The target is Altered inheritance of mitochondria protein 41, mitochondrial, from Nakaseomyces.

Target sequence: MLRYSYTIAPRLRLVRYNSTIYNNVIGTLKKDLKEAMSTKDALKKTAIKSILSTIKNNEIDAKDKSLLDEYSLHDAFTKMVAQRNDSIKEFIANKRDDLAEKDKQEIEVINKYLKELPVSSAEDLKTKATEYLKQLQESEPNLQLKQLFGKVDWDALTKDWKASQKSIRTTIVSEFKNIFKS

Starting minibinder sequence: MSPFTLSDAIRRFDQASKSDRDEIYQGIRAEMARALRRLRSPRERKRLRQQYRRLARLFRRYANQ

The two are predicted to dock like this:
């Protein structure tokens, strides 16, 4: 009789839709903000405040709070870096290299947190998918993509590959065509 | 008159005095708020809010120089 106890409120309450990793990163950011304020590090303070504000805005905007996890943080930090690279280009084009340098320094701060996330890069994920599919091709050369996805232990694979199921599916679809193409 | 773009905002902020930058920022903000009220698409409303946040960060970069 596990079906109704598994889907009922106590588990939903205990598992906030934020992962343990998600909450730990926020805790580290808040700790590092206090340290930056104490040491009067204005750049680090500004960068960390921007990160926390971005996280909060994403929490408010999220339709499905259960997707607020380390993968959502990785996407948010990656977007923050891309936006600063865009402004760097425009500051340089306007001969404001001094403002571009401030954005470069903020990127360095953001990248420290981005690198600590246990989330595979797109290139690492491509490598894992290629190795996986080549092994499957050797043992099951006639395997169809739909049959593959029906066999996958998604809980194990997302943990082992450190990637969301969506990212893994997208990567496998792309690499499957390259590897199982006659 | 011209829609908000990062390039346009940087040019306007860079050429403006400190008090003029605040006026420019408030004018763009008001235009975005009016556009947000007219938009029905949740996707387009979210994109506009994200551009608004980019504008706010840009303004703060000039204010803290």
């Amino acid at each position: 009789m596990l079906r109704y106890s598994y889907t009922i409120a106590p588990r939903l309450r205990l598992v906030r839709y934020n992962s343990t990793i998600y909450n730990n990163v926020i805790g580290t950011l808040k700790k590092d903000l206090k340290e930056a304020m104490s040491t009067k590090d204005a750049l680090k303070k500004t960068a960390i405040k921007s990160i926390l504000s971005t996280i909060k805005n994403n929490e408010i905007d999220a339709k499905d709070k259960s997707l607020l996890d380390e993968y959502s943080l990785h996407d948010a930090f990656t977007k923050m870096v891309a936006q600063r690279n865009d402004s760097i280009k425009e500051f340089i084009a306007n001969k404001r290299d001094d403002l571009a340098e401030k954005d470069k320094q903020e990127i360095e701060v953001i990248n420290k947190y981005l690198k600590e996330l246990p989330v595979s890069s797109a290139e690492d994920l491509k490598t894992k998918a290629t190795e996986y599919l080549k092994q499957l091709q050797e043992s099951e050369p006639n395997l169809q993509l739909k049959q593959l996805f029906g066999k996958v232990d998604w809980d194990a694979l997302t943990k082992d590959w450190k990637a969301s199921q969506k990212s893994i599916r997208t990567t496998i679809v792309s690499e499957f065509k390259n590897i199982f193409k006659s | 008159m011209s829609p908000f773009t990062l390039s346009d905002a940087i040019r306007r902020f860079d050429q403006a005095s400190k008090s003029d930058r605040d006026e420019i920022y408030q004018g763009i903000r008001a235009e975005m708020a009016r556009a947000l009220r007219r938009l029905r698409s949740p996707r387009e409303r979210k994109r506009l809010r994200q551009q608004y946040r980019r504008l706010a960060r840009l303004f703060r970069r000039y204010a803290n120089q």

Every structure and binding outcome here comes from computational prediction rather than measurement.

Round 1 applies R11→L/R57→M/R61→H/Y62→F to the starting design, our first reference. Binder R11 grazes target N94, while R57 lies against R84, hydrogen-bonds to S87 and forms a salt bridge with D103. Binder R61 packs against target F91, L99 and K102 and pairs with D103 and E106; Y62 covers F91 and L99. The variant is predicted to be a far worse binder. Its pose shifts: M57 rests on target Q83 and R84, H61 keeps a hydrogen bond to D103, F62 retains only L99, and L11 has no steady contact. Losing both arginines' salt bridges plausibly contributes.

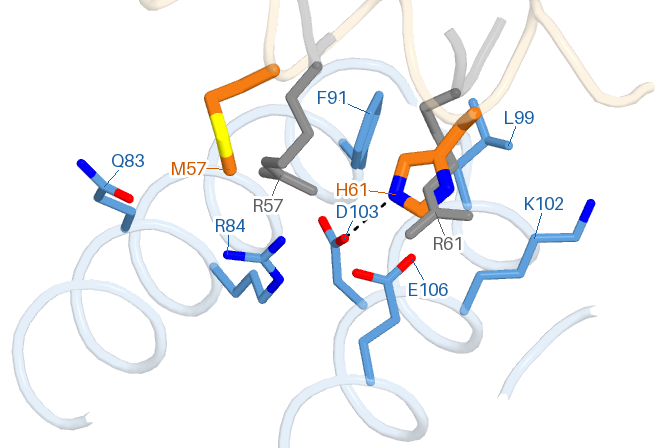
R61→H and R57→M near target R84, F91 and D103, with old side chains gray, new ones orange and target residues blue. Only one of the repeated predictions is pictured each time, with dashes for its possible hydrogen bonds; some don't hold up in repeat predictions, and the text doesn't count them.

Round 2 tries Q50→V/R54→Q/Y62→A. Binder Q50 brushes target K79, R54 lies against Q83 and pairs with D86, and Y62 covers F91 and L99. These edits sharply weaken predicted affinity, and no reliable pose emerges. Alanine cannot fill the space of an aromatic ring, which may leave the target's hydrophobic patch exposed.

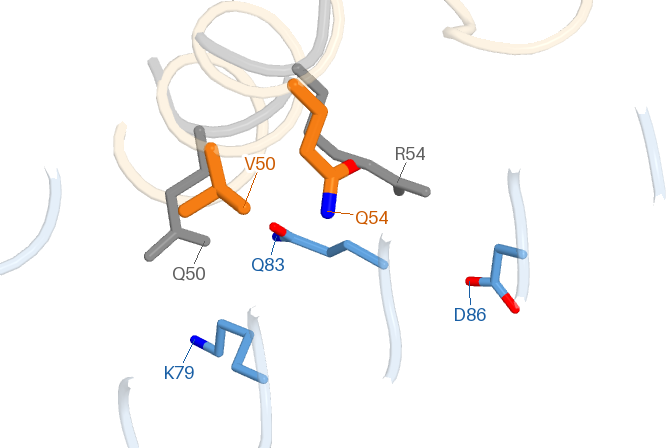
R54→Q and Q50→V overlaid on the reference pose, near target K79, Q83 and D86.

Round 3 makes R11→Y/Q50→R/R61→A/Q65→P. Binder R11 and Q50 make only glancing contacts, R61 reaches target D103 and E106, and Q65 hydrogen-bonds to target R96. The variant is expected to bind much more weakly than the reference, and its placement is uncertain. A61 has neither arginine's reach nor its charge, and P65 lacks a polar side chain, so several interactions probably go together.

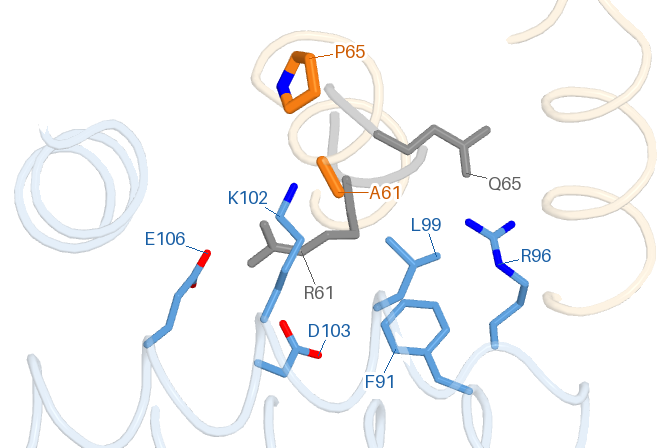
R61→A and Q65→P near target F91, R96, D103 and E106.

Round 4 tests R11→N/D14→T/Y62→F. Binder R11 skims target N94, D14 forms a salt bridge with R96, and Y62 sits on F91 and L99. In the model, this binder binds far more weakly, with no dependable pose. Phenylalanine lacks only tyrosine's hydroxyl, but with two other edits present we cannot tell whether that small difference matters.

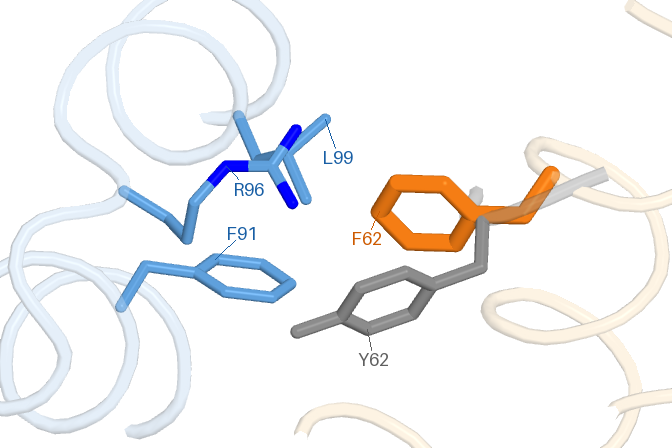
Y62→F overlaid on the reference pose, near target F91, R96 and L99.

Round 5 combines D14→S/R53→V/R61→N/Y62→F. Binder D14 pairs with target R96, and R53 touches target N57 and pairs with target D61. Binder R61 and Y62 share the target's F91 and L99 patch, with R61 also reaching D103 and E106. The result is a much poorer predicted binder that cannot be placed with confidence. Neutralizing three salt-bridging residues at once is a likely cause.

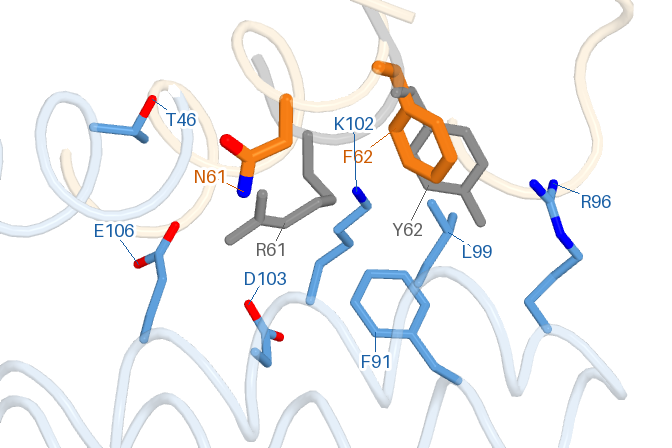
R61→N and Y62→F overlaid on the reference pose, near target F91, L99, D103 and E106.

Round 6 introduces D14→E/R54→K/R57→E. The original binder residues pair with target R96, D86 and D103, respectively. Modelled affinity falls steeply, and the pose is unresolved. Two edits preserve charge, whereas E57 reverses it. Glutamate might suit target R84, but it would repel D103, which could be the more important partner.

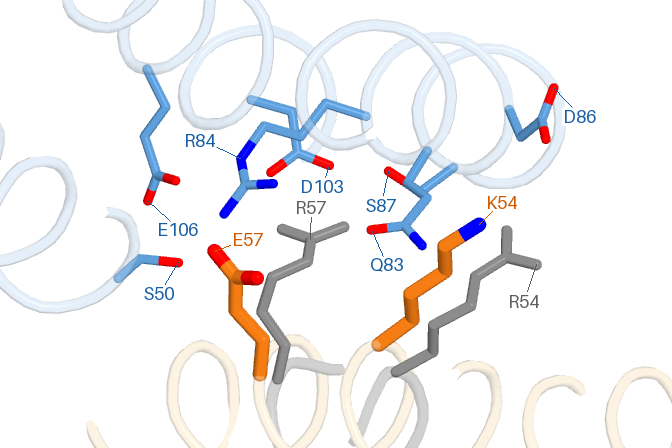
R57→E and R54→K overlaid on the reference pose, near target R84, D86 and D103.

Round 7 makes I10→V/D14→N/R54→E. Binder I10 nestles against target E90, F91 and N94, D14 pairs with R96, and R54 touches Q83 and pairs with D86. The variant is expected to bind more strongly and becomes the reference, carrying all three edits forward. V10 keeps the same neighbors, N14 still lies against target R96, and E54 only grazes Q83 and S87. The contacts do not explain the gain, since two salt bridges disappear, but those two appear dispensable.

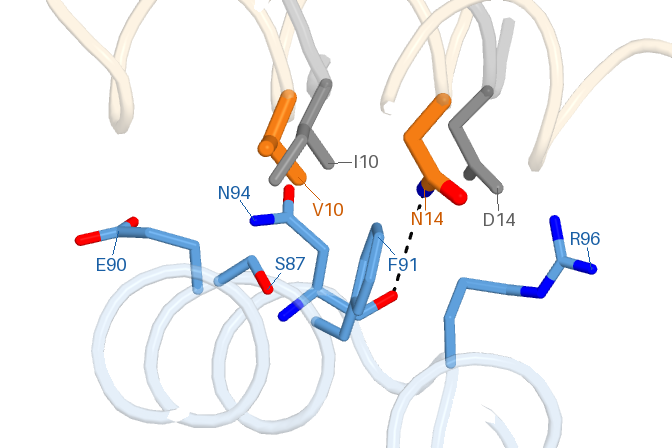
I10→V and D14→N near target E90, F91, N94 and R96.

Round 8 tries F4→P/S7→K/Q51→R. Binder S7 hydrogen-bonds to target E90, while F4 and Q51 have no lasting target contact. Computed binding is far weaker than the reference's, and no trustworthy pose is found. The contacts offer little explanation, though edits away from the interface can act through the binder's own fold.

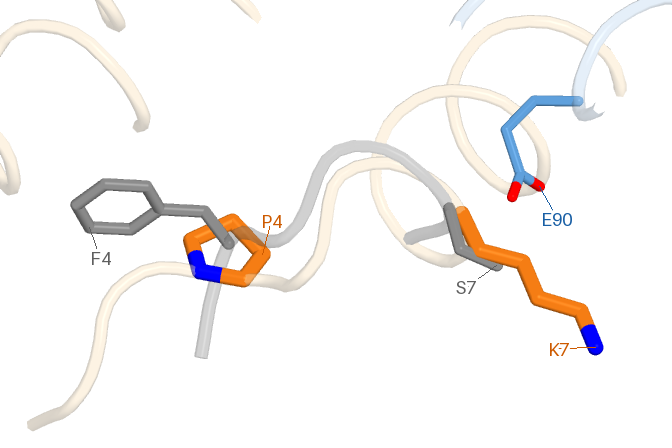
S7→K and F4→P overlaid on the reference pose, near target E90.

Round 9 applies L6→Q/N14→I/E54→R/Y62→P. Binder L6 rests on target D86, S87 and E90, N14 touches R96, E54 skims Q83 and S87, and Y62 covers F91 and L99. This is predicted to be a far worse binder. It adopts a different pose, in which none of the new residues holds a steady target contact. Proline may disrupt the end of the binder's third helix, while Q6 removes a hydrophobic contact from the first.

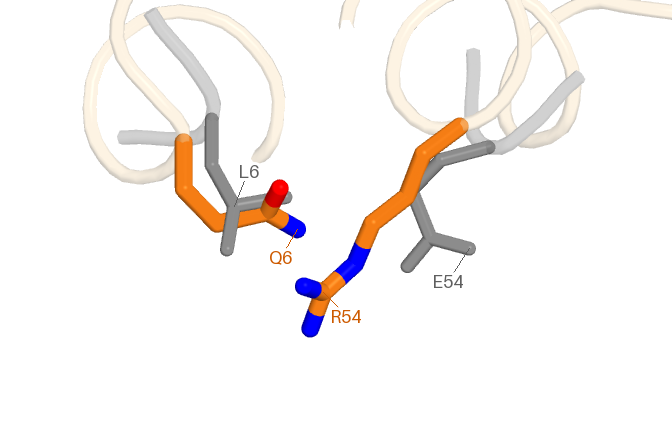
L6→Q and E54→R with the old binder overlaid on the new pose and no target residue near enough to draw.

Round 10 tests V10→F/N14→D/E54→R/R57→Y. Binder V10 fits against target E90, F91 and N94, N14 touches R96, E54 grazes Q83 and S87, and R57 engages R84, S87 and D103. Predicted affinity drops greatly, leaving no convincing pose. Positions 14 and 54 merely regain their starting residues, so suspicion falls on F10, which may be too bulky, and Y57, which cannot form a salt bridge.

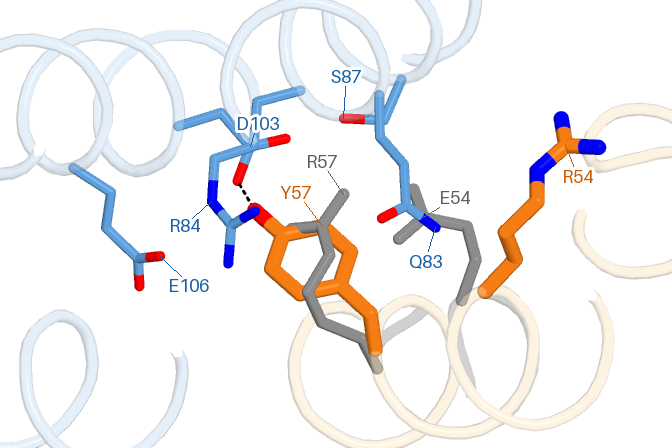
R57→Y and E54→R near target Q83, R84, S87 and D103.

Round 11 combines V10→L/R57→E/Y62→M/Q65→M. Binder V10 and Y62 both touch target F91, R57 pairs with D103, and Q65 hydrogen-bonds to R96. Binding is expected to be much weaker, and the model settles on no clear pose. As in round 6, E57 would bring a negative charge toward target D103, although the reshaped packing around F91 could also be responsible.

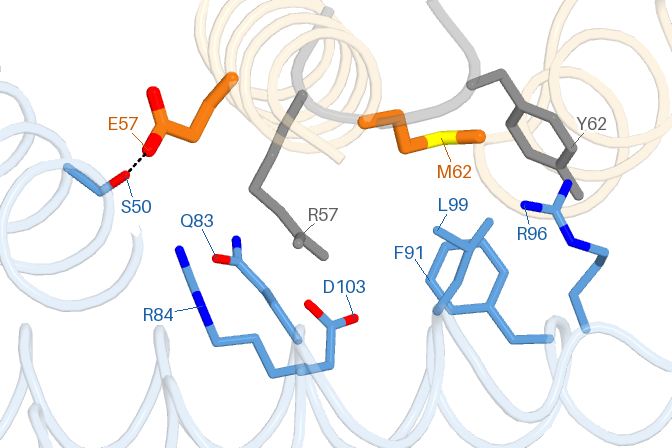
R57→E and Y62→M near target R84, F91, L99 and D103.

Round 12 makes S7→K/P42→R/E54→Q/A63→R. Binder S7 hydrogen-bonds to target E90, E54 brushes Q83 and S87, and P42 and A63 make no steady contact. The modelled variant binds far more weakly than the reference. The pose shifts, and none of the new residues engages the target consistently. Binder R53 loses its salt bridge to target D61, and binder R61 leaves target L99. Every edit makes the binder more positive, which may favor a different placement.

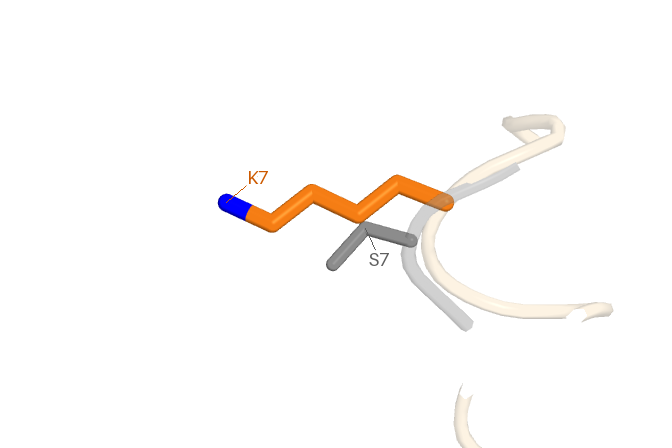
S7→K with the old binder overlaid on the new pose and no target residue near enough to draw.

Round 13 introduces V10→L/E54→W/L58→V/Y62→E. Binder V10, L58 and Y62 all pack around target F91, while E54 lightly touches Q83 and S87. The prediction is for a much worse binder with no reliable placement. All three of those F91 partners change shape and one becomes charged, which probably spoils the hydrophobic cluster.

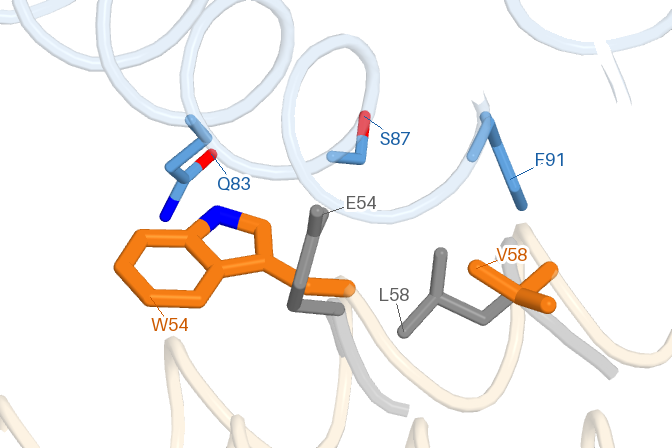
E54→W and L58→V overlaid on the reference pose, near target Q83, S87 and F91.

Round 14 tries P42→E/R61→I/Y62→L. Binder P42 has no steady target contact, while R61 and Y62 cover target F91 and L99, and R61 pairs with D103 and E106. Computed affinity is greatly reduced, and the pose is uncertain. Hydrophobicity alone seems insufficient here: isoleucine cannot pair with the target's acids, and leucine lacks tyrosine's broad, flat face.

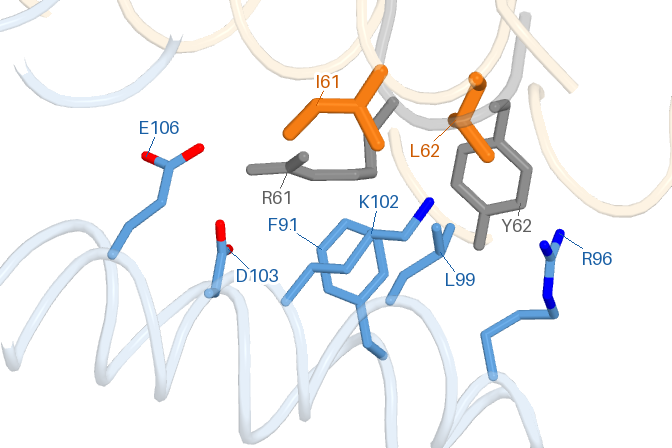
R61→I and Y62→L near target F91, L99, D103 and E106.

Round 15 tests V10→I/N14→E/R61→K. Binder V10 touches target E90, F91 and N94, N14 lies against R96, and R61 bridges D103 and E106. The variant is expected to bind far more weakly, with no well-defined pose. Isoleucine at position 10 was compatible with the starting pose, so E14 and K61 are likelier causes. Lysine keeps the charge but lacks arginine's forked guanidinium group, which may be needed to engage both acids.

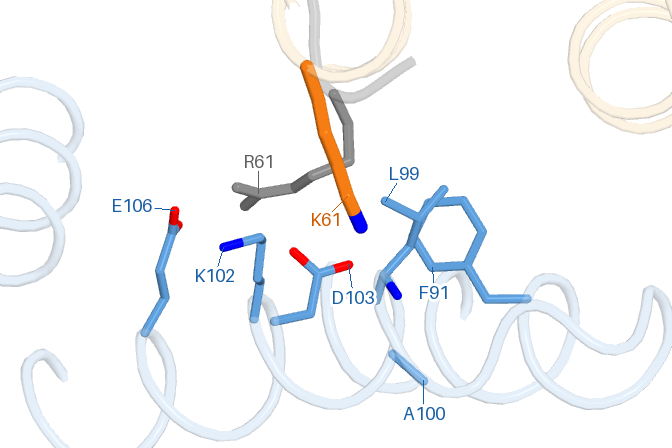
R61→K overlaid on the reference pose, near target F91, K102, D103 and E106.

Round 16 applies S7→K/K46→R/Q50→D/L58→I. Binder S7 hydrogen-bonds to target E90, K46 grazes target D61, Q50 now has no steady contact, and L58 rests on F91. In the prediction, this binder binds more strongly and becomes the reference, keeping all four edits. D50 forms a salt bridge with target K79, R46 packs against target D61, K7 lies along E90, and I58 stays on F91. Binder E54 settles against target Q83, while binder R61 loses L99. The new charge pair plausibly helps, though no edit is isolated. K7 also appeared in rounds 8 and 12, so its partners there may explain those losses.

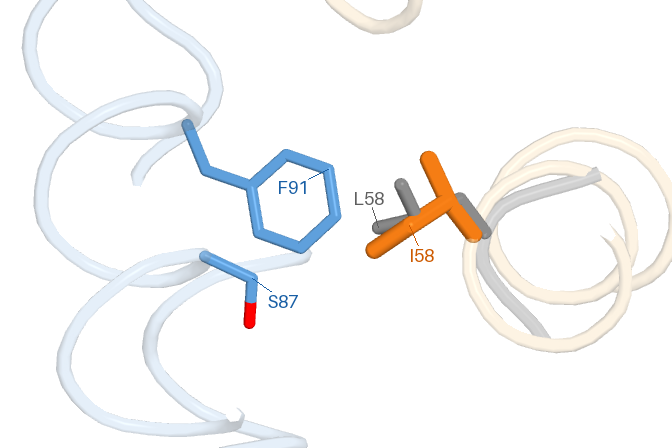
L58→I near target S87 and F91.

The best design overall is the round 16 variant, with a confidently modelled interface and far stronger predicted binding than the start.

Final sequence: MSPFTLKDAVRRFNQASKSDRDEIYQGIRAEMARALRRLRSPRERRRLRDQYRELARIFRRYANQ

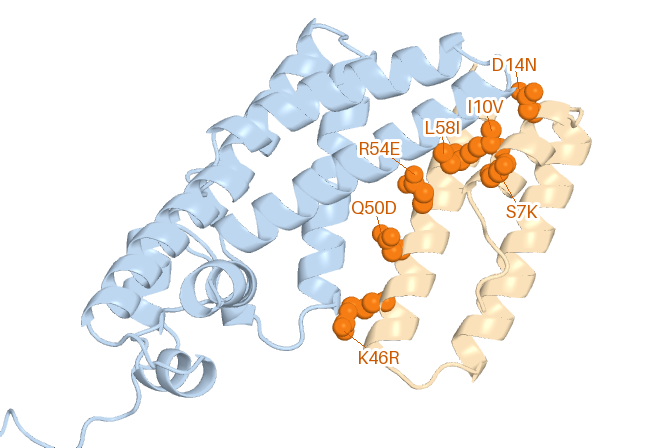
The final complex, with the target pale blue, the binder pale orange and side chains that differ from the start as orange spheres.

The predictions favor a binder that surrounds target F91 with close-fitting nonpolar surface: compact valine at binder position 10, isoleucine or leucine at 58, and tyrosine at 62, which also covers target L99. Arginines at binder positions 57 and 61 supply the charges for target D103 and, from 61, E106. Every variant that replaces R57, R61 or Y62 fares far worse in prediction, although always in the company of other edits.

Around that center, the favored design offers R46, R49 and R53 to target D61, and an aspartate at 50 to target K79. Binder L6 and K7 lie against target E90, and E54 against Q83. Neutral amides serve near target R96: binder Q65 hydrogen-bonds to it, and N14 packs against it while hydrogen-bonding to the backbone of target N94. Salt bridges from positions 14 and 54 appear unnecessary. The predictions argue against bulky residues at 10, against losing the arginines at 57 and 61, and against even conservative replacements for Y62.